# Editing a nanobody against the bmoB reductase subunit

The site considered here, on the glycine betaine monooxygenase reductase subunit (bmoB) of Chromohalobacter israelensis, poses a mixed chemical problem. Loops rich in glycine and proline offer backbone groups and small nonpolar surfaces, while acidic and basic side chains lie close together nearby. A binder must cover the former without leaving the charges of the latter unsatisfied.

Target sequence: MTQNFFNPVTTQTWTNGRHNVRCVKVIQETWDVRTFCFMADQPVLFFFKPGQFVTLELEIDGEAVMRSYTISSSPSVPYSFSITVKRLPDGRVSNWLHENLQVGSELVVHGPVGDFNVIDYPADKVLMLSGGVGVTPLMSMTRWFFDTNANVDLQFVHSARTPRDIIFHRELEHIFSRIPDFRLHIVCERGDESGEPWAGFRGYLAQAMLELMVPDYLEREIFCCGPTPYMKAVKQVLKSNGFDMSHYHEESFGATPADVRADVEELAEQAEAEMEAVDTADMLQVEFSNSGKSIRIMPEETVHAAAAKLGLHIPKACGMGICGTCKVKKLAGEVTMEHNGGITEEDEADGYILSCCSTPKSHVAIEF

Starting nanobody: EVQLVESGGRLVRTGGSLRLSCAASGFTFDYYSMGWFRQAPGKEREVVADISDEGGYTWHADFVKGRFTISRDNAKNTVYLQMNSLKPEDTAVYYCAREDSEYFGEYDHWGQGTQVTVSS

Predicted complex (target, then binder):
């Protein structure tokens, strides 16, 4: 594999669209969460607005599947981008990614898109609220603020089930320990059950707890991502306290704009149709008229092999075009026949071929 | 196979009470947020209440506030809707739904529904 160095002056940035990418790194974040890093085959700068997502175009069990994931990396390091995936016990896509996506794997992504981002809503004071894997867009935003030396007062409140379920825990602690105006608060529903000690906040995020952690929360621009009941509970607290909801922003992973989602679904249907068409485009039909069976085969396959795949037993002895045992009559079409004397010019003139050494050049019909 | 089966819908008088149940099977129930929805004839389906995977976060629509309570029992793989002070306006088919825990905001499986009719 040849390494290409990026020229930041001339290397193209990606734009919203369909992209071929390759997995270049897999990172185990927690016992059930992995980060997958992607690059393009040619140098590309992956700029985006922190908080945006991509949609993966996958084939799972022969079916085209589209699934959106937040870009968890920051555009401050645009040489690759990453998604972070929690493996769910019953999840189709998340389990498939954990089981099948490895370094060297190729896939198609669509994007970047999304209105949930910090670029379009600048503010001096920010509050980030995340539940579970909802941390991923907020991690992109946090990395961006940290890497660009943003002049922002940042409060981050993350809710997890247990201490071992805290995604990006060490990196969050590192970032938030380095900047005086950055504060991190982590709430775990259950404390020591995971085997890690936990002396922080326990339970569920509630108004009283939020007031203790972030007393000025009503003065902040708020970015929230988590399960729907979590986000609704946050909104209820804000509305009950007279918060101006024009300063509240949330992302659910299913909140793709209707026109973008319709385009993605249409593209998925087109990709599946193209894949089926490509699978058969180079194949040639061999029809066995007496049996009424037919099969599509590659031009390199013999007529005898085609019959065998259909359960038809054409006699064969030598298999090299010498003995003539595999002789059948061709009713239509053309073949390439590589024989060694096992068929006479008279037989060829009468339309006979040696099925063991004949490959189709067109669709053919065989009297068998 | 994921299944959600609602039960408990019936005819009740105005001011009465009713408890709906949704039995879940075919998935790891305590990893998913759940919701109750309703649809009256000729109207669009609307969310009534939802509850987080372990029950710590609940939400109720304003039109049922103080009257309906969502709850769940993860040992029984069941989500409930306690409906008090019922009004004729509450007449609808009530659906249980599972939120996709990878794709927040989407409900990926629905029950068949149970009819609640409130007479005046």
């Amino acid at each position: 594999m040849t390494q290409n160095f990026f020229n930041p002056v001339t290397t193209q940035t990606w734009t919203n669209g369909r992209h071929n990418v390759r997995c270049v790194k897999v990172i185990q974040e927690t016992w059930d969460v992995r980060t997958f890093c992607f690059m393009a085959d040619q140098p590309v700068l992956f700029f985006f607005k922190p908080g945006q997502f991509v949609t993966l175009e996958l084939e799972i069990d022969g079916e085209a599947v589209m699934r959106s994931y937040t870009i968890s990396s920051s555009p401050s390091v645009p040489y690759s981008f990453s998604i972070t995936v929690k493996r769910l016990p019953d999840g189709r896509v998340s389990n498939w990614l954990h089981e099948n996506l490895q370094v060297g794997s190729e896939l198609v992504v669509h994007g970047p898109v999304g209105d949930f981002n910090v670029i379009d809503y600048p503010a001096d004071k920010v509050l980030m609220l995340s539940g579970g894997v909802g941390v991923t867009p907020l991690m992109s935003m946090t990395r961006w603020f940290f890497d660009t030396n943003a002049n922002v007062d940042l409060q981050f409140v993350h809710s997890a089930r247990t201490p071992r379920d805290i995604i990006f825990h060490r990196e969050l602690e590192h970032i938030f320990s380095r900047i005086p105006d950055f504060r991190l608060h982590i709430v775990c529903e259950r404390g020591d059950e995971s085997g890690e000690p936990w002396a922080g906040f326990r339970g569920y995020l509630a108004q009283a707890m939020l007031e203790l952690m972030v007393p000025d929360y009503l003065e902040r621009e708020i970015f929230c991502c988590g399960p729907t009941p979590y986000m609704k509970a946050v909104k209820q607290v804000l509305k009950s306290n007279g918060f101006d909801m024009s300063h509240y922003h949330e992302e659910s992973f299913g909140a793709t704009p209707a026109d973008v989602r319709a385009d993605v679904e249409e593209l998925a249907e087109q990709a599946e149709a193209e894949m089926e068409a490509v699978d058969t485009a180079d194949m040639l039909q061999v029809e066995f008229s007496n049996s009424g069976k037919s099969i599509r085969i590659m031009p390199e396959e013999t007529v005898h092999a085609a019959a065998a795949k259909l359960g038809l037993h054409i006699p064969k002895a030598c298999g090299m075009g010498i003995c003539g045992t595999c002789k059948v009559k061709k009713l239509a079409g053309e073949v390439t026949m590589e024989h060694n004397g096992g068929i006479t010019e008279e037989d060829e003139a009468d339309g006979y071929i040696l099925s063991c050494c004949s490959t189709p050049k067109s669709h053919v019909a065989i009297e068998f | 196979e994921v299944q959600l089966v609602e039960s408990g819908g019936r005819l009740v008088r105005t001011g009465g009470s009713l408890r709906l149940s949704c039995a879940a099977s075919g998935f790891t129930f305590d990893y998913y947020s759940m919701g109750w929805f309703r649809q009256a004839p000729g109207k669009e389906r609307e969310v009534v209440a939802d509850i987080s995977d372990e029950g710590g976060y609940t939400w109720h629509a304003d039109f049922v506030k103080g009257r309906f309570t969502i709850s769940r029992d993860n040992a029984k793989n069941t989500v409930y809707l306690q409906m008090n002070s019922l009004k004729p306006e509450d007449t609808a088919v009530y659906y249980c739904a599972r939120e996709d825990s990878e794709y927040f905001g989407e409900y990926d499986h629905w029950g068949q529904g149970t009819q609640v009719t409130v007479s005046s």

All structures and binding outcomes below come from computational prediction, not measurement. Numbering is sequential along each chain and follows no antibody scheme. Residues belong to the binder unless assigned to the target. Each mutant is compared with the parent sequence, the best design up to that point.

## S33->A, D53->S and S101->T

S33 in CDR1 rests on target P229, D53 in CDR2 lies near the like charge of target E189, and S101 in CDR3 grazes target L88 and V133. Predicted binding is greatly reduced, and the mutant is dropped.

A33 keeps the proline contact, S53 has no steady partner, and T101 only brushes target L88. Neighboring E102 loses its salt bridge to target R67, and Y103 its hydrogen bond to target S68, suggesting a disturbed CDR3.

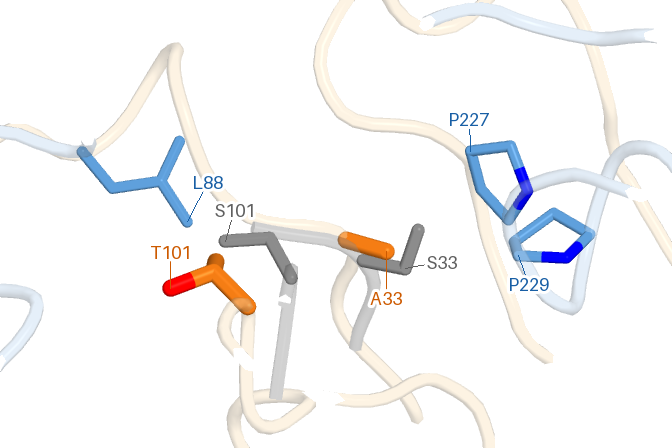
S33->A and S101->T near target L88, P227 and P229, with old side chains gray, new ones orange and target residues blue. Only one of the repeated predictions is pictured each time, with dashes for its possible hydrogen bonds; a bond that most other predictions lack is treated as absent in the text.

## F27->R and D53->S

F27 in CDR1 lies against target D90, and D53 faces target E189. Predicted binding is improved, and this becomes the parent sequence.

R27 makes no lasting contact, and S53 only skims target R161. Relief of repulsion between two carboxylates is a plausible cause, although the edits are not separated.

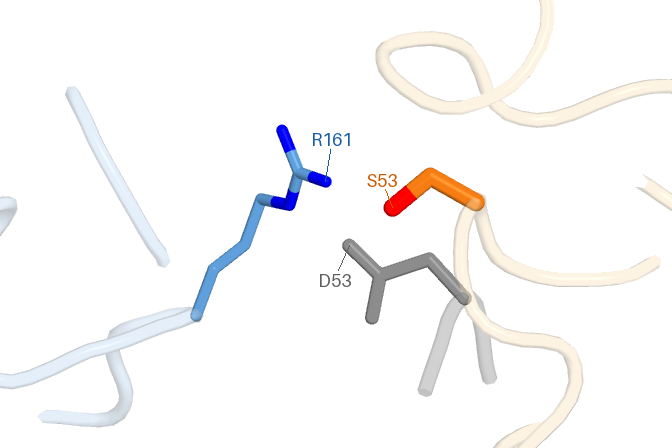
D53->S beside target R161.

## R27->F and S53->H

R27 has no steady partner, while S53 grazes target R161. The pair is expected to reduce affinity and is not kept.

F27 again meets target D90, and H53 leans on target R161 and hydrogen-bonds to target E189. Y32 leaves target L88, but the contacts do not clearly explain the decline.

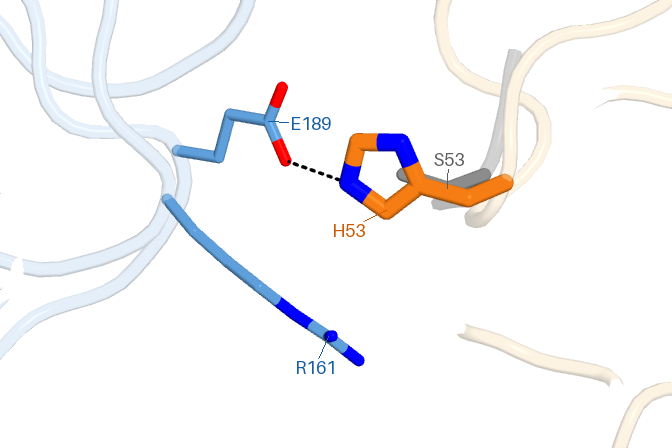
S53->H beside target R161 and E189.

## I51->F, E54->Q and E102->Y

In CDR2, I51 brushes target P229 and E54 forms salt bridges with target R161 and R190. In CDR3, E102 pairs with target R67 and hydrogen-bonds to target Y69. The combination is predicted to be very harmful, so the parent sequence stands.

F51 remains marginal, Q54 shifts to target G132 and P227, and Y102 lies against target Y69 and V133. Removing acidic partners from this arginine-rich surface probably costs more than the new packing returns.

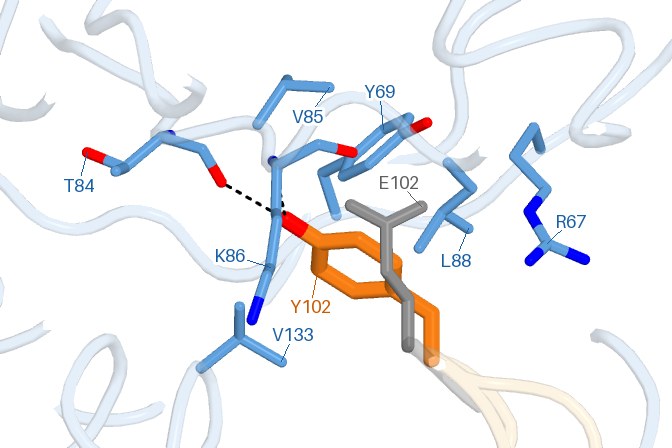
E102->Y among target R67, Y69, T84, K86 and V133.

## F104->W

F104 in CDR3 nestles against target V133, G134, C225, G226 and P227. The edit is expected to hurt binding and is discarded.

W104 retains these contacts and adds target F253, but salt bridges from D30 to target R161 and from D100 to target R67 disappear. Accommodating the larger ring may shift the binder at the expense of other pairings.

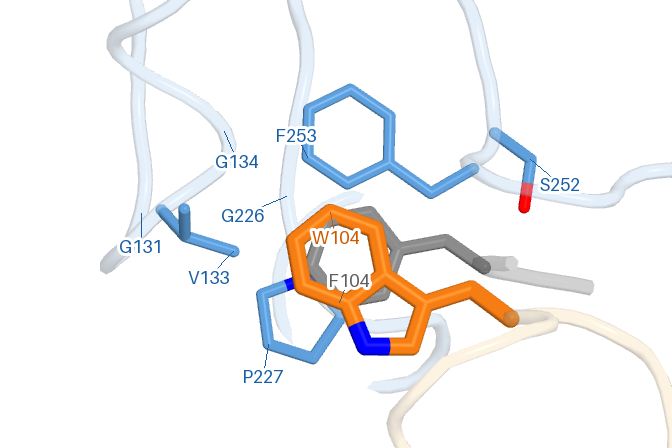
F104->W among target V133, G134, G226, P227 and F253.

## G35->S, S53->W and Y103->H

G35 in CDR1 has no steady contact, S53 grazes target R161, and Y103 in CDR3 covers target R67, S68 and F253. Predicted binding is slightly improved, and all three edits carry forward.

S35 stays off the target. W53 lies against target R161 and P227 and hydrogen-bonds to target E189, while H103 keeps its neighbors and adds a hydrogen bond to target R67. Either ring may help by combining a flat face with a polar group.

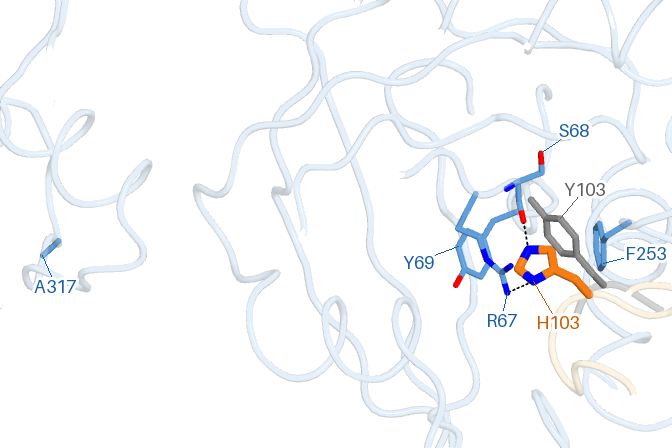
Y103->H beside target R67, S68 and F253.

## R27->F, S52->N and G55->S

S52 in CDR2 touches target P229, whereas R27 and G55 lack steady partners. This mutant is expected to reduce affinity sharply and is set aside.

F27 meets target D90, N52 still touches the proline, and S55 stays free. Asparagine may fit less well than serine, but the contacts show no clear cause.

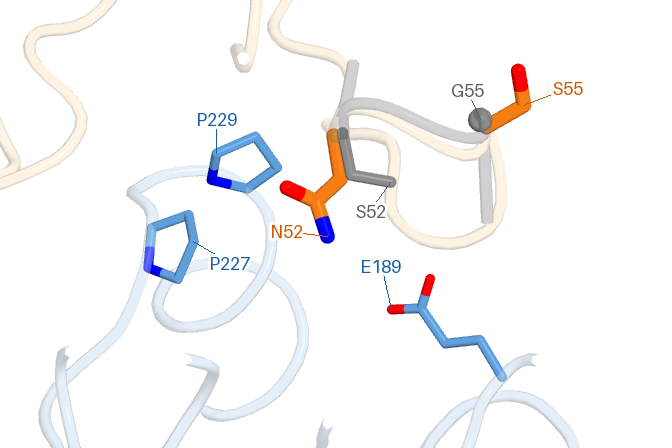
S52->N and G55->S near target E189, P227 and P229.

## D30->Q, Y32->L, D50->Y and F104->Q

D30 and D50 form salt bridges with target R161 and K232, respectively. Y32 hydrogen-bonds to target D90, and F104 occupies the patch around target V133. Predicted binding is severely reduced, and no edit is retained.

The mutant cannot be placed reliably on the target. Losing charge pairs and aromatic packing across all three CDRs probably removes too much support.

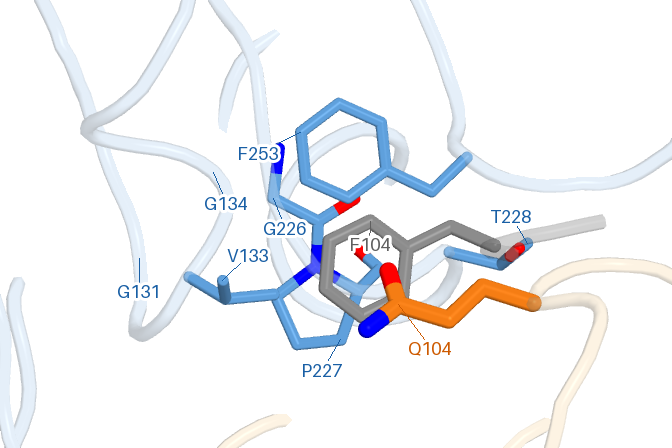
F104->Q near target V133, G134, G226 and P227.

## R27->F, S52->N and S101->H

R27 is unengaged, S52 rests on target P229, and S101 touches target L88. These edits are predicted to be harmful, leaving the parent sequence in place.

F27 only grazes target D90, N52 keeps the proline contact, and H101 adds a hydrogen bond to the backbone of target K86. This decline shares F27 and N52 with an earlier one, so neither can yet be singled out.

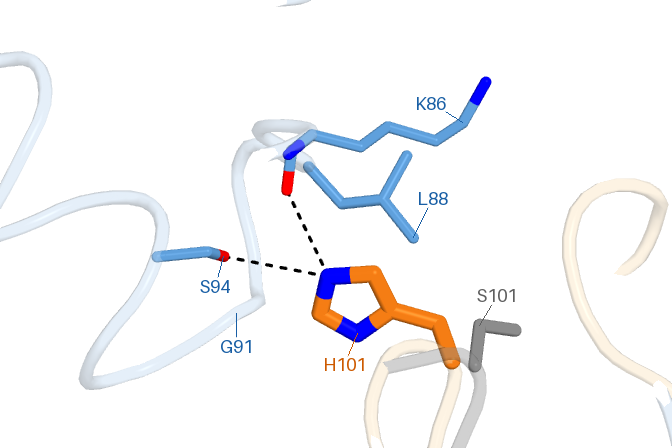
S101->H near target K86, L88, G91 and S94.

## R27->F, S33->T, E54->D and G55->S

S33 touches target P229, and E54 bridges target R161 and R190. R27 and G55 have no regular contacts. The set is expected to help binding slightly and becomes the parent sequence.

F27 meets target D90, T33 stays on the proline, and S55 remains free. The shorter D54 keeps the salt bridge to target R190 and hydrogen-bonds to target Y204, which may explain the gain. Since F27 and S55 are tolerated here, N52 becomes the likelier source of the losses in mutants carrying it.

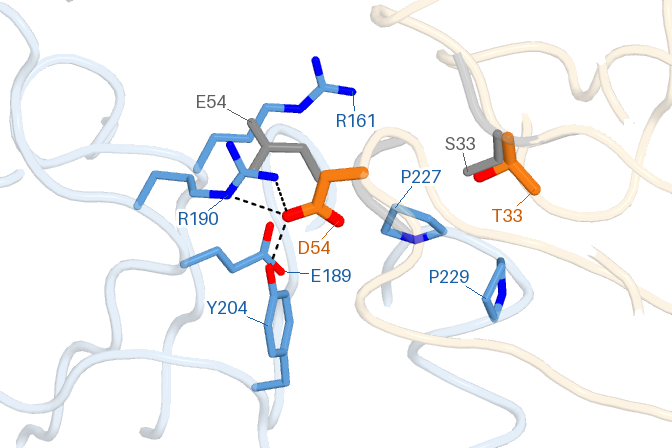
E54->D and S33->T near target R161, R190, Y204 and P229.

## I51->Y, D54->Y, W59->Q, R98->N and E106->L

I51 skims target P229, D54 pairs with target R190, and W59 lies along target K232. In CDR3, R98 pairs with target D90 and E106 hydrogen-bonds to the backbone of target G254. A large reduction in affinity is expected, and the mutant is dropped.

No dependable binding arrangement emerges. Lost salt bridges and added bulk in CDR2 are both possible causes.

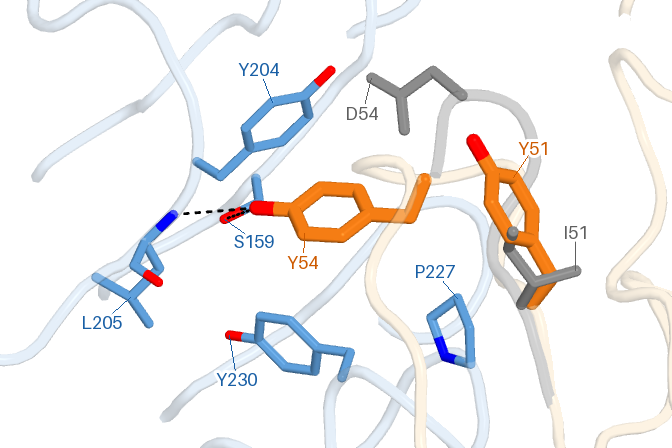
D54->Y and I51->Y near target Y204, L205, P227 and Y230.

## T33->S and S55->T

T33 sits on target P229, while S55 in CDR2 has no steady partner. Predicted binding is reduced, so the parent sequence is retained.

S33 keeps the proline contact and T55 stays free, but D54 no longer packs against target R190. A branched side chain at position 55 may alter the loop's shape.

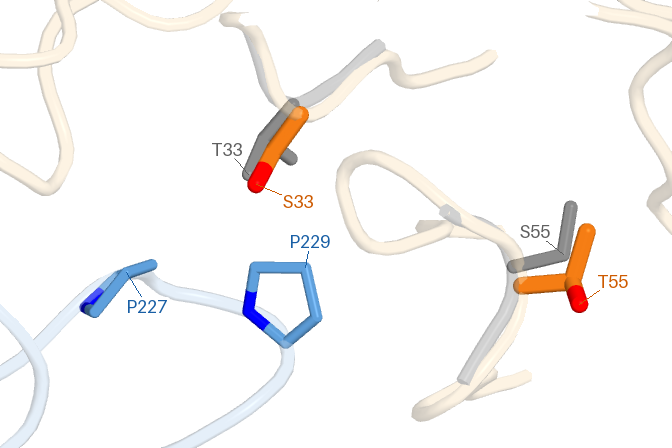
T33->S and S55->T with target P227 and P229.

## D30->E and T33->S

D30 hydrogen-bonds through its backbone to target R161, and T33 touches target P229. Predicted binding is essentially unchanged, and the edits are not adopted.

E30 only brushes the arginine, while S33 stays on the proline. Serine thus appears tolerable at position 33, pointing to T55 as the likelier liability in the preceding mutant.

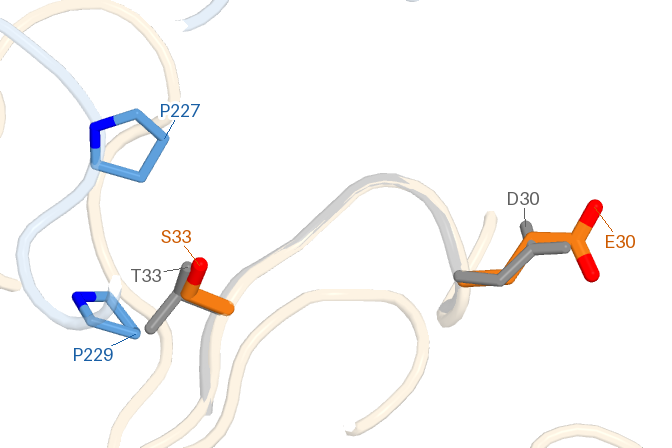
T33->S and D30->E with target P227 and P229.

## F27->R, T33->S, W53->Y, T58->V and E106->D

F27 touches target D90, T33 touches target P229, and W53 engages target R161, E189 and R190. T58 has no steady contact, and E106 bonds to the backbone of target G254. Together the edits are expected to enhance affinity slightly, giving a new parent sequence.

Y53 preserves the arginine packing and the hydrogen bond to target E189, and S33 stays on the proline. R27 and V58 are unengaged, while D106 grazes target F253 and G254. T28 gains a hydrogen bond to target D90, but D54 loses its salt bridge, so the gain has no obvious single source.

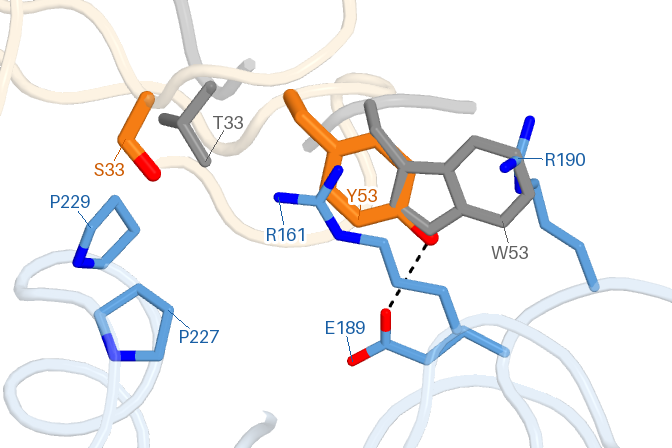
W53->Y and T33->S near target R161, E189, R190 and P229.

## H103->I

H103 hydrogen-bonds to target R67 and S68 and touches target F253. The edit is predicted to be harmless but offers no gain, so histidine stays.

I103 packs against target R67 and F253 without those hydrogen bonds, suggesting that they are dispensable or offset by other contacts.

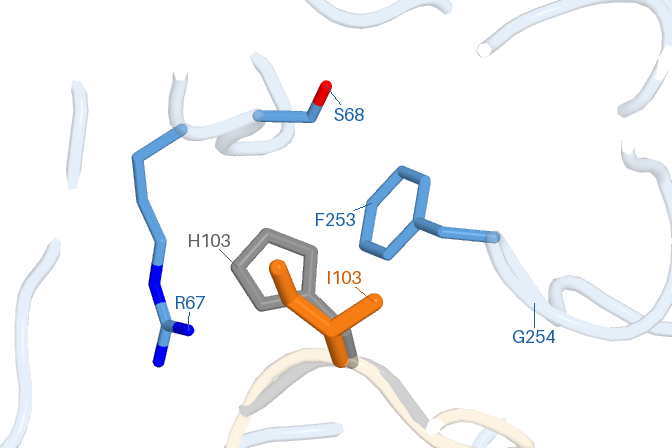
H103->I beside target R67, S68, F253 and G254.

## T28->Y, G56->V and Y57->F

T28 touches target P89 and hydrogen-bonds to target D90, while G56 grazes target Y204. Y57 lies against the target helix at P229, Y230 and A233 and hydrogen-bonds to the backbone of target L205. The edits are expected to hurt binding and are not kept.

Y28 and F57 retain most of the packing but lose their hydrogen bonds. V56 presses on target Y204, which loses its bond to D54. These polar losses probably outweigh the added nonpolar contact.

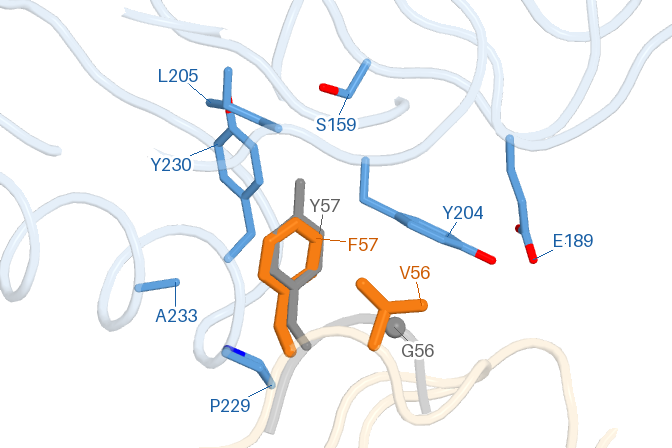
Y57->F and G56->V near target Y204, L205, P229, Y230 and A233.

## The resulting sequence and the preferences of the site

The best design carries F27->R, G35->S, D53->Y, E54->D, G55->S, T58->V, Y103->H and E106->D. Its predicted binding is greatly improved over the start, and its interface is modelled with confidence.

Final nanobody: EVQLVESGGRLVRTGGSLRLSCAASGRTFDYYSMSWFRQAPGKEREVVADISYDSGYVWHADFVKGRFTISRDNAKNTVYLQMNSLKPEDTAVYYCAREDSEHFGDYDHWGQGTQVTVSS

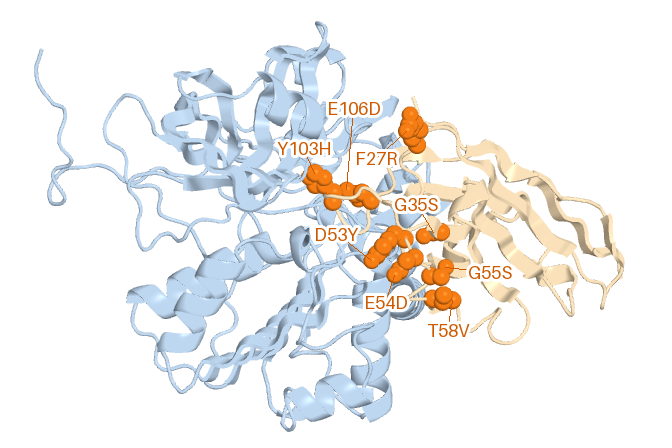
The final complex, with the target pale blue, the binder pale orange and side chains that differ from the start shown as orange spheres.

The predictions favor aromatic packing surrounded by matched charges. F104 covers target V133 and the target loop from C225 to P227, where phenylalanine does better than tryptophan. Y57 joins helix packing to a backbone hydrogen bond, and W59 lies along target K232. Acidic D100 and E102 meet target R67, D50 meets target K232, and R98 joins the hydroxyl-bearing T28 and Y32 at target D90.

Position 103 accepts histidine or isoleucine against target R67 and F253. Other preferences are less certain because they come from combined edits. Position 53 appears to suit tyrosine or tryptophan, which can cover target R161 and donate a hydrogen bond to target E189. Beside target P229, small side chains are favored: serine or threonine at 33, and serine at 52.

The predictions argue against an acid at 53, asparagine at 52, threonine at 55 and tryptophan at 104, and against removing several salt bridges or hydrogen bonds at once in exchange for bulk.